# Recognizing a mixed helical surface on TOM20

A surface that combines aliphatic side chains, a carboxylate and exposed backbone poses a chemical dilemma: a binder must cover the nonpolar parts without stranding polar groups away from water. Such a site lies on the mitochondrial import receptor subunit TOM20 homolog, approached here with a nanobody. All structures and effects on binding described here come from computational prediction, not from experiment.

Target sequence: MIGLPDLKDVEAVQKFFLEEVQLGEELLARGDYEKGVDHLSNAVSVCGQPQQLLQVLQQTLPHPVFQMLIQRLPAVRQRFLAGMTAQNLVEDDVE

Starting nanobody: QVQLVESGGGLVQAGGSLRLSCTASGRTDTIKLMAWFRQAPGKEREFLATVNLVFDNTYYMDSVKGRFTISRDKGKNTVYLQMDSLKPEDTAVYYCTASKSLINRPDYWGQGTQVTVSS

Modelled complex:
């Protein structure tokens, strides 16, 4: 599993996004659906417009695979939220 | 580098049918999706249908669902669009496309083939 990128670094996040998409697609093609979906879920979780990405994936993935992705998203988002806290990116009273 | 060549366009009466073909050549091993788009005069390009080349699942926009069928010949790197119950509103240039990723706009476009549906 590739570690969490520096979420303040736009280029690092874009690279992470593209790498996770590519790895997810490769794993799905090899039949490793759970790992493939985990990586695609990572990509969705760092995406600036996740609803648009999910719409595209709904159009291009087989329905059962898309449902696996939707079921994984809450757990993946919890990992990213914990990572954001560790990097001091989540603030309650930012001014 | 992938080249896409469409064929099968032409003039047809309303209610008729046409079958478009698209053959991909070059580095086709990198292609994961093929899709059809169209563009009518004065309108934006419209996505119509796609086929995932890894899993063979298909998707159709509502405007063509039930009338158009996308299919492929796995042995020939060829994708088809069977268009039935054609209407004058289907008049457009039809484009074959190919993508290296499941999540993106097409990487490759054909030159397009004209379909004209007369009333």

Numbering runs sequentially along each chain and follows no antibody scheme. The target offers V21, E25, L28, A29 and Y33 in one helical region, and L53 and V56 to T60 in another, which runs into a loop at L61 and P62. Each mutant is built on the best design so far, called the baseline, and compared with it. Mutations always refer to the binder.

## The helix end and its neighbors

The mutant L33->I/N52->R is predicted to be strongly deleterious. In the baseline, L33 of CDR1 rests against target T60, while N52 of CDR2 hydrogen-bonds to that residue's backbone. The mutant has no reliable pose. Arginine may be too long for this close approach, although the altered branching at 33 could also contribute.

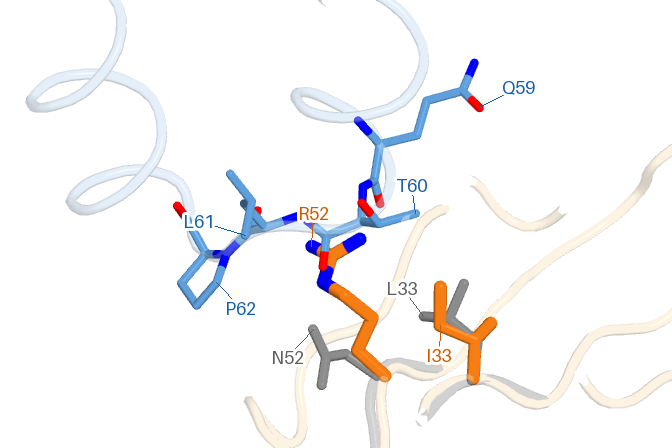
L33->I/N52->R overlaid on the baseline pose near target T60 and L61, with old side chains gray, new ones orange and target residues blue. The close-ups each come from a single predicted structure, whose polar contacts are dashed; only those that persist from model to model count as bonds in the text.

F55->T/Y59->D/L102->F underperforms badly in silico. Binder F55 lies against target L28, Y33 and P62, binder Y59 against target Q59, and L102 of CDR3 against target E25 and T60, to which its backbone also hydrogen-bonds. No dependable complex emerges after the change. Removing both CDR2 rings plausibly costs nonpolar contact, so the result says little about phenylalanine at 102.

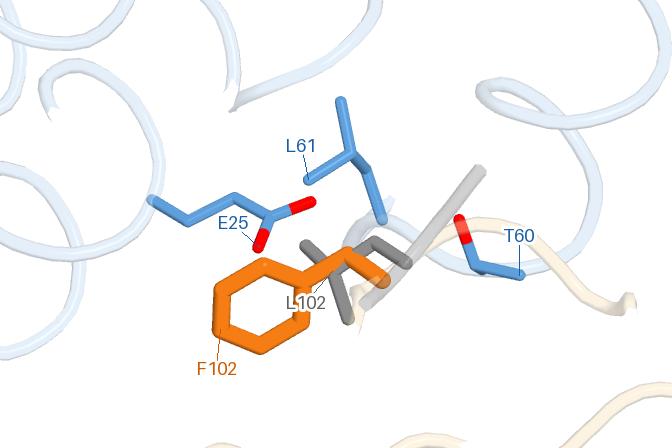
L102->F overlaid on the baseline pose beside target E25, T60 and L61.

With Y59->W/N104->G, the modelled interaction gets stronger, and this mutant becomes the baseline. Tyrosine touches only target Q59, whereas the broader indole also reaches Q58. Position 104 in CDR3 makes no persistent target contact before or after. The added coverage is the visible explanation, but glycine could matter through loop conformation.

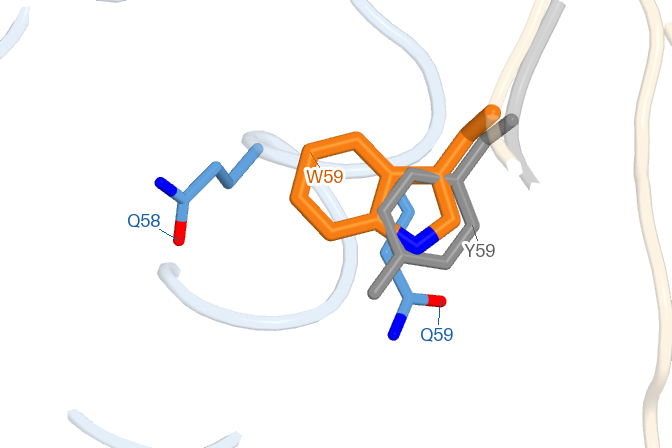
Y59->W beside target Q58 and Q59.

F55->A/L102->V is predicted to be highly deleterious. Alanine removes the ring that spans target L28, Y33 and P62, and valine shortens the side chain lying on target E25 and T60. The placement becomes uncertain, perhaps because both loops lose contact surface together.

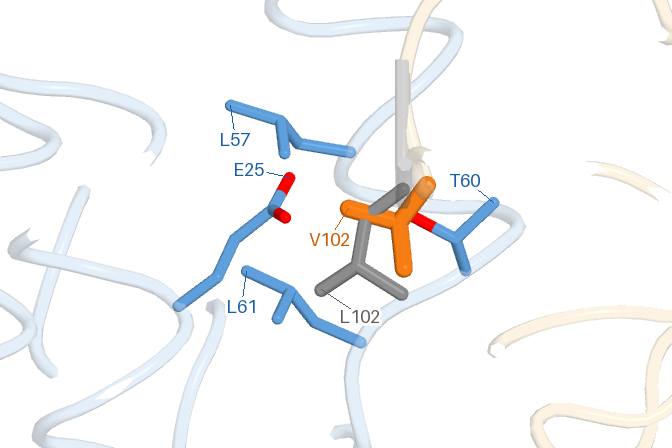
L102->V overlaid on the baseline pose near target E25, L57, T60 and L61.

## CDR3 between the helices

L102->Y/I103->V/R105->S outperforms the baseline in silico and replaces it. Y102 keeps leucine's contacts with target E25 and T60 and extends to L61, though its backbone now bonds to E25 alone. V103 retains target V21, L53 and L57 but gives up isoleucine's contacts with F17 and V56. Neither residue at 105 engages the target steadily. The ring's reach may compensate for the smaller neighbor, but the three effects cannot be separated.

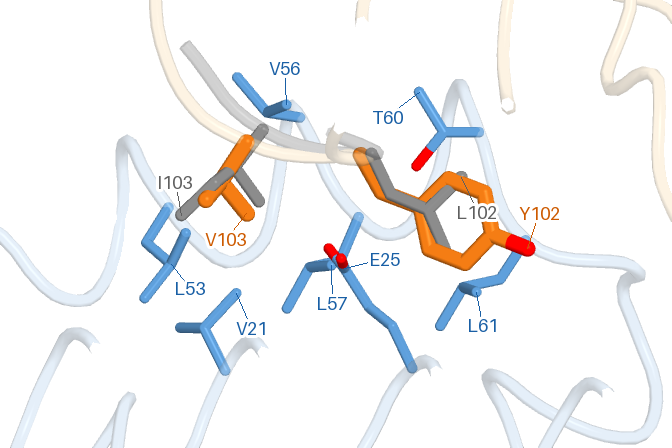
L102->Y/I103->V among target V21, E25, L53, L57, T60 and L61.

The modelled interaction becomes much weaker with N57->H/Y102->L. Binder N57 hydrogen-bonds to the backbone of target T60 and L61 and touches P62. Histidine bonds to Q59 and L61 instead and lies along T60, L61 and P62. Leucine at 102 loses target L61, while binder V103 picks up V56. Plenty of contact remains, so the cost may lie in shifted hydrogen bonds, the missing ring at 102, or both.

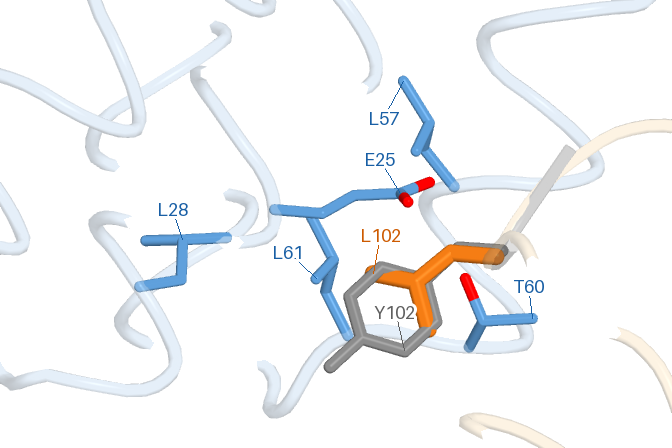
Y102->L near target E25, L28, T60 and L61.

L33->H/Y102->F also underperforms in silico by a wide margin. Histidine touches target T60 as leucine does. F102 keeps target E25 and L61 and adds a backbone hydrogen bond to T60 while losing its packing there, and binder K32 stops leaning on E25. These modest rearrangements do not readily explain so large a loss.

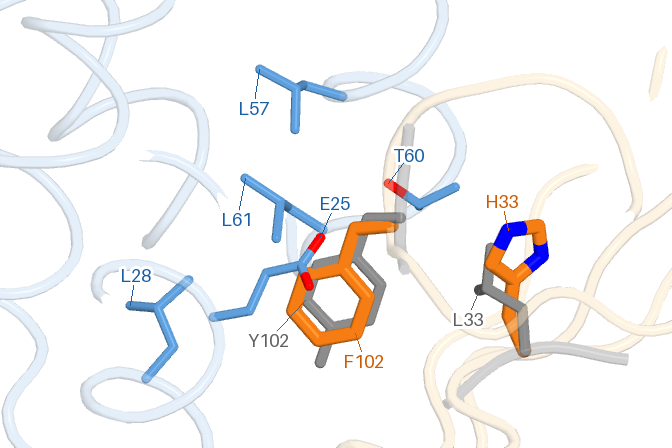
L33->H/Y102->F near target E25, T60 and L61.

## CDR2 along the target loop

L33->I/F55->E is predicted to be severely deleterious, and its pose is unresolved. The mutations reshape the contact with target T60 and substitute a carboxylate for the ring against target L28, Y33 and P62. This largely nonpolar patch would probably offer little compensation for desolvating a charge.

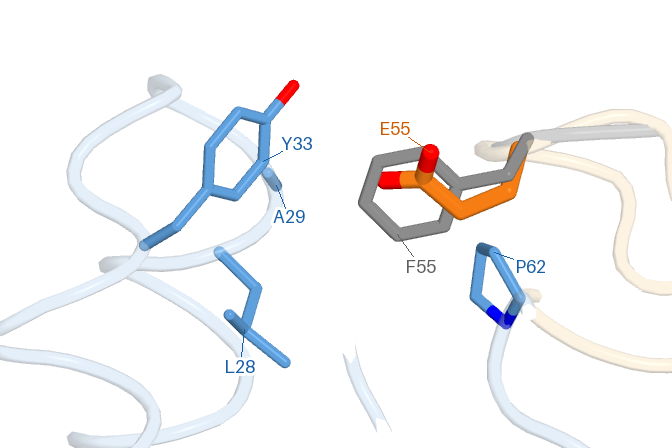
F55->E overlaid on the baseline pose near target L28, A29, Y33 and P62.

For N52->Y/F55->T, the modelled interaction weakens sharply, with no trustworthy placement. A bulky ring replaces the small amide bonded to the backbone of target T60, while a short polar side chain replaces the ring on the L28 patch. Crowding at one position and underfilling at the other are both plausible.

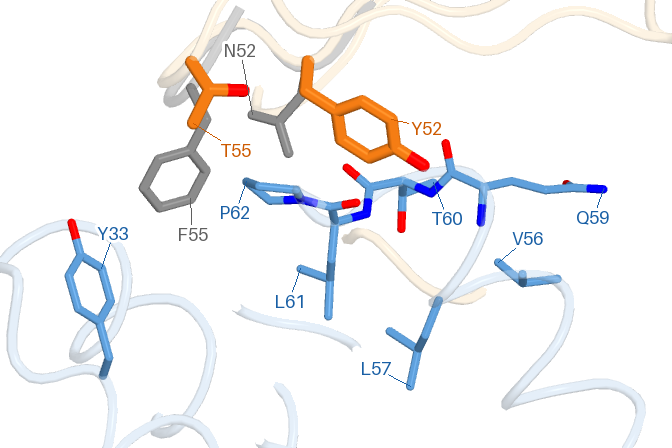
N52->Y/F55->T overlaid on the baseline pose near target Y33, T60, L61 and P62.

N52->E/W59->F/Y102->N underperforms greatly in silico and yields no credible complex. Glutamate cannot donate a hydrogen bond as asparagine can, which may matter at the backbone of target T60. The other mutations shrink the side chains covering target Q58 and Q59, and E25, T60 and L61, so the blame remains divided.

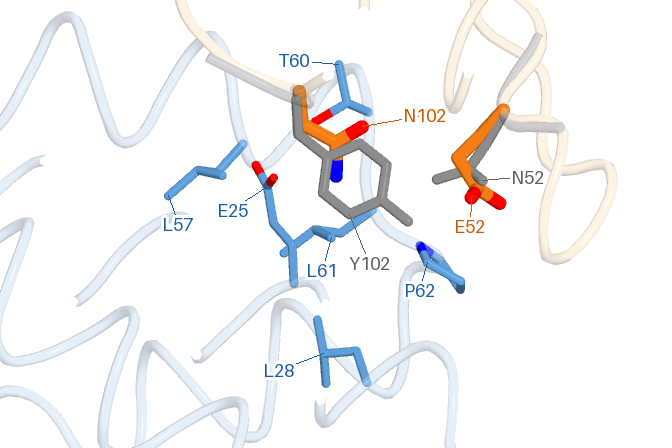
N52->E/Y102->N overlaid on the baseline pose near target E25, T60 and L61.

A large deleterious effect is predicted for F55->D/N57->I/S101->Q. Aspartate brings charge to the nonpolar patch, isoleucine cannot reproduce the amide's bonds to the target T60 and L61 backbone, and glutamine lengthens the CDR3 residue that hydrogen-bonds to target E25. Any of these could explain why the pose is left undefined.

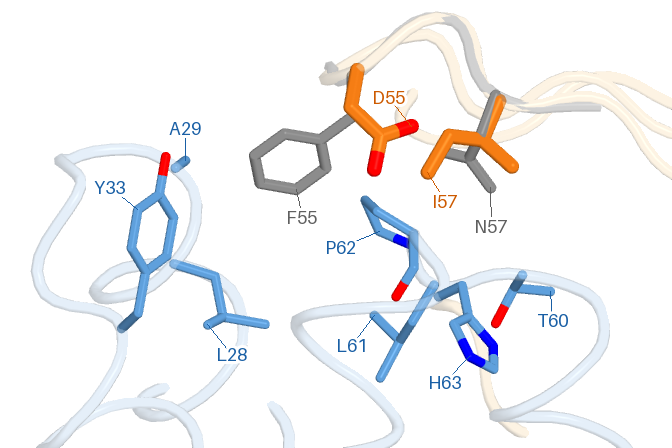
F55->D/N57->I overlaid on the baseline pose near target L28, Y33, T60, L61 and P62.

## The polar contacts around target E25

K100->E/S101->T/Y102->R makes the modelled interaction far weaker, with no settled pose. Binder K100 only grazes target E25, but reversing its charge could introduce repulsion. Threonine adds a methyl beside the hydroxyl that bonds to E25, and arginine replaces the ring that reaches target L61. A positive residue near the carboxylate does not rescue this combination.

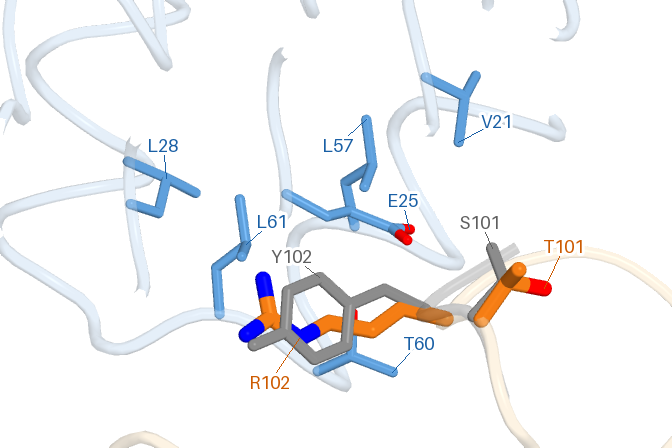
S101->T/Y102->R overlaid on the baseline pose near target V21, E25, T60 and L61.

T50->I/S101->K underperforms heavily in silico. T50 of CDR2 has only marginal contact with target Q59, whereas binder S101 bonds directly to target E25. Lysine could in principle form a salt bridge, yet no convincing complex is found. The position may suit a short donor, although the bulkier residue at 50 is not excluded as a cause.

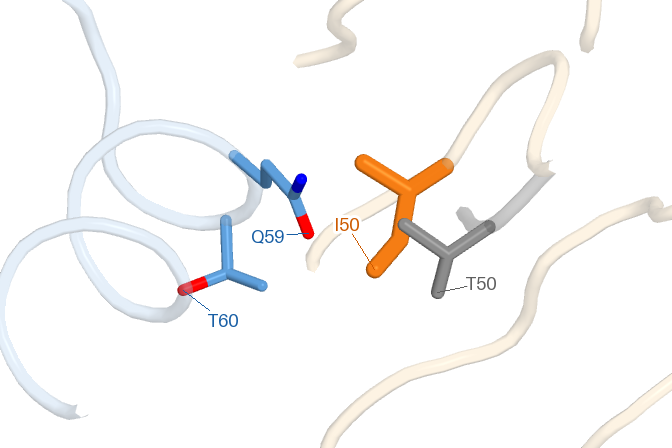
T50->I beside target Q59 and T60.

K32->A/N57->Q is predicted to be very deleterious and leaves the binder's placement in doubt. Alanine removes the CDR1 lysine lying against target E25. Glutamine preserves the amide at 57 but adds a methylene, which may put it out of register with the backbone of target T60 and L61.

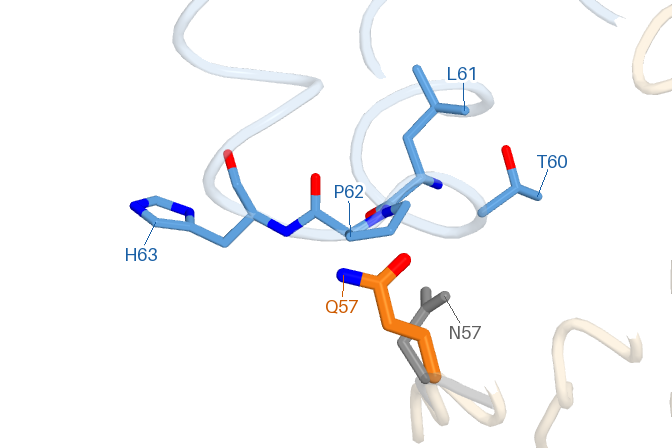
N57->Q overlaid on the baseline pose near target T60, L61 and P62.

## The nonpolar contacts around target L28

With L33->M/F55->Y, the modelled interaction is much weaker and no reliable pose remains. Both mutations look conservative: methionine keeps the contact with target T60 nonpolar in principle, and tyrosine keeps a ring for target L28, Y33 and P62. The added hydroxyl may be hard to accommodate, or position 33 may depend on leucine's particular shape.

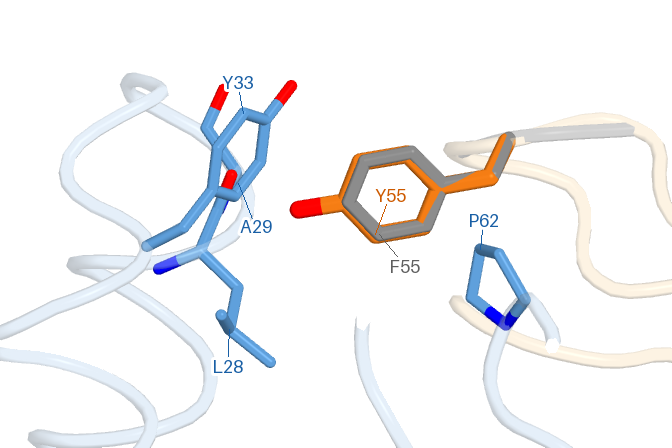
F55->Y overlaid on the baseline pose near target L28, A29, Y33 and P62.

Y102->W/V103->A is predicted to be beneficial and becomes the baseline. W102 keeps target E25 and L61, exchanges packing against T60 for L28, and adds a backbone hydrogen bond to T60. A103 relinquishes target L53 and L57, retains V21 and gains a backbone bond to E25. Binder K32 goes from simply touching E25 to forming a salt bridge with it. The smaller residue may let the loop settle around the larger ring, though neither mutation is tested alone.

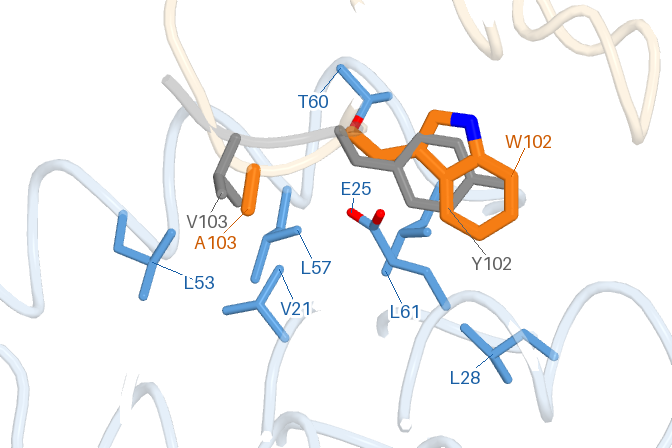
Y102->W/V103->A among target V21, E25, L28, L53, L57, T60 and L61.

## What the site asks of a binder

This last mutant is the best overall. It carries Y59->W/L102->W/I103->A/N104->G/R105->S relative to the start, which it far outperforms in silico, and its interface is predicted with confidence.

Final nanobody: QVQLVESGGGLVQAGGSLRLSCTASGRTDTIKLMAWFRQAPGKEREFLATVNLVFDNTWYMDSVKGRFTISRDKGKNTVYLQMDSLKPEDTAVYYCTASKSWAGSPDYWGQGTQVTVSS

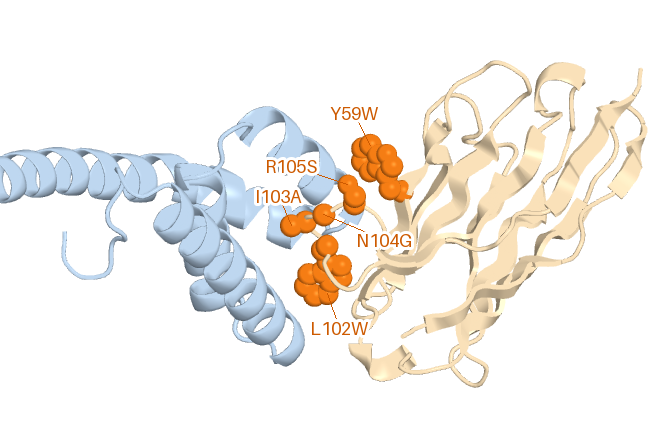
The final complex, with the target pale blue, the binder pale orange and side chains that differ from the start as orange spheres.

The predictions favor broad aromatic side chains at three binder positions: F55 against target L28, Y33 and P62, W59 over target Q58 and Q59, and W102 against target E25, L28 and L61. Beside W102, a small residue at 103 suffices to touch target V21. Binder L33 and V54 add aliphatic contacts with target T60 and A29, respectively.

The favored polar groups are closely matched to their partners. Binder N52 and N57 present short amides to the target backbone at T60 and L61. Target E25 is met by binder K32, the S101 hydroxyl and the backbone of 102 and 103.

The predictions argue against small or charged residues at 55, longer or bulkier ones at 52, 57 and 101, and even conservative exchanges at 33 or 55. Since every mutant combines mutations, these are patterns rather than isolated effects. Together they favor widening the aromatic coverage at 59 and 102 while preserving the short hydrogen-bonding side chains.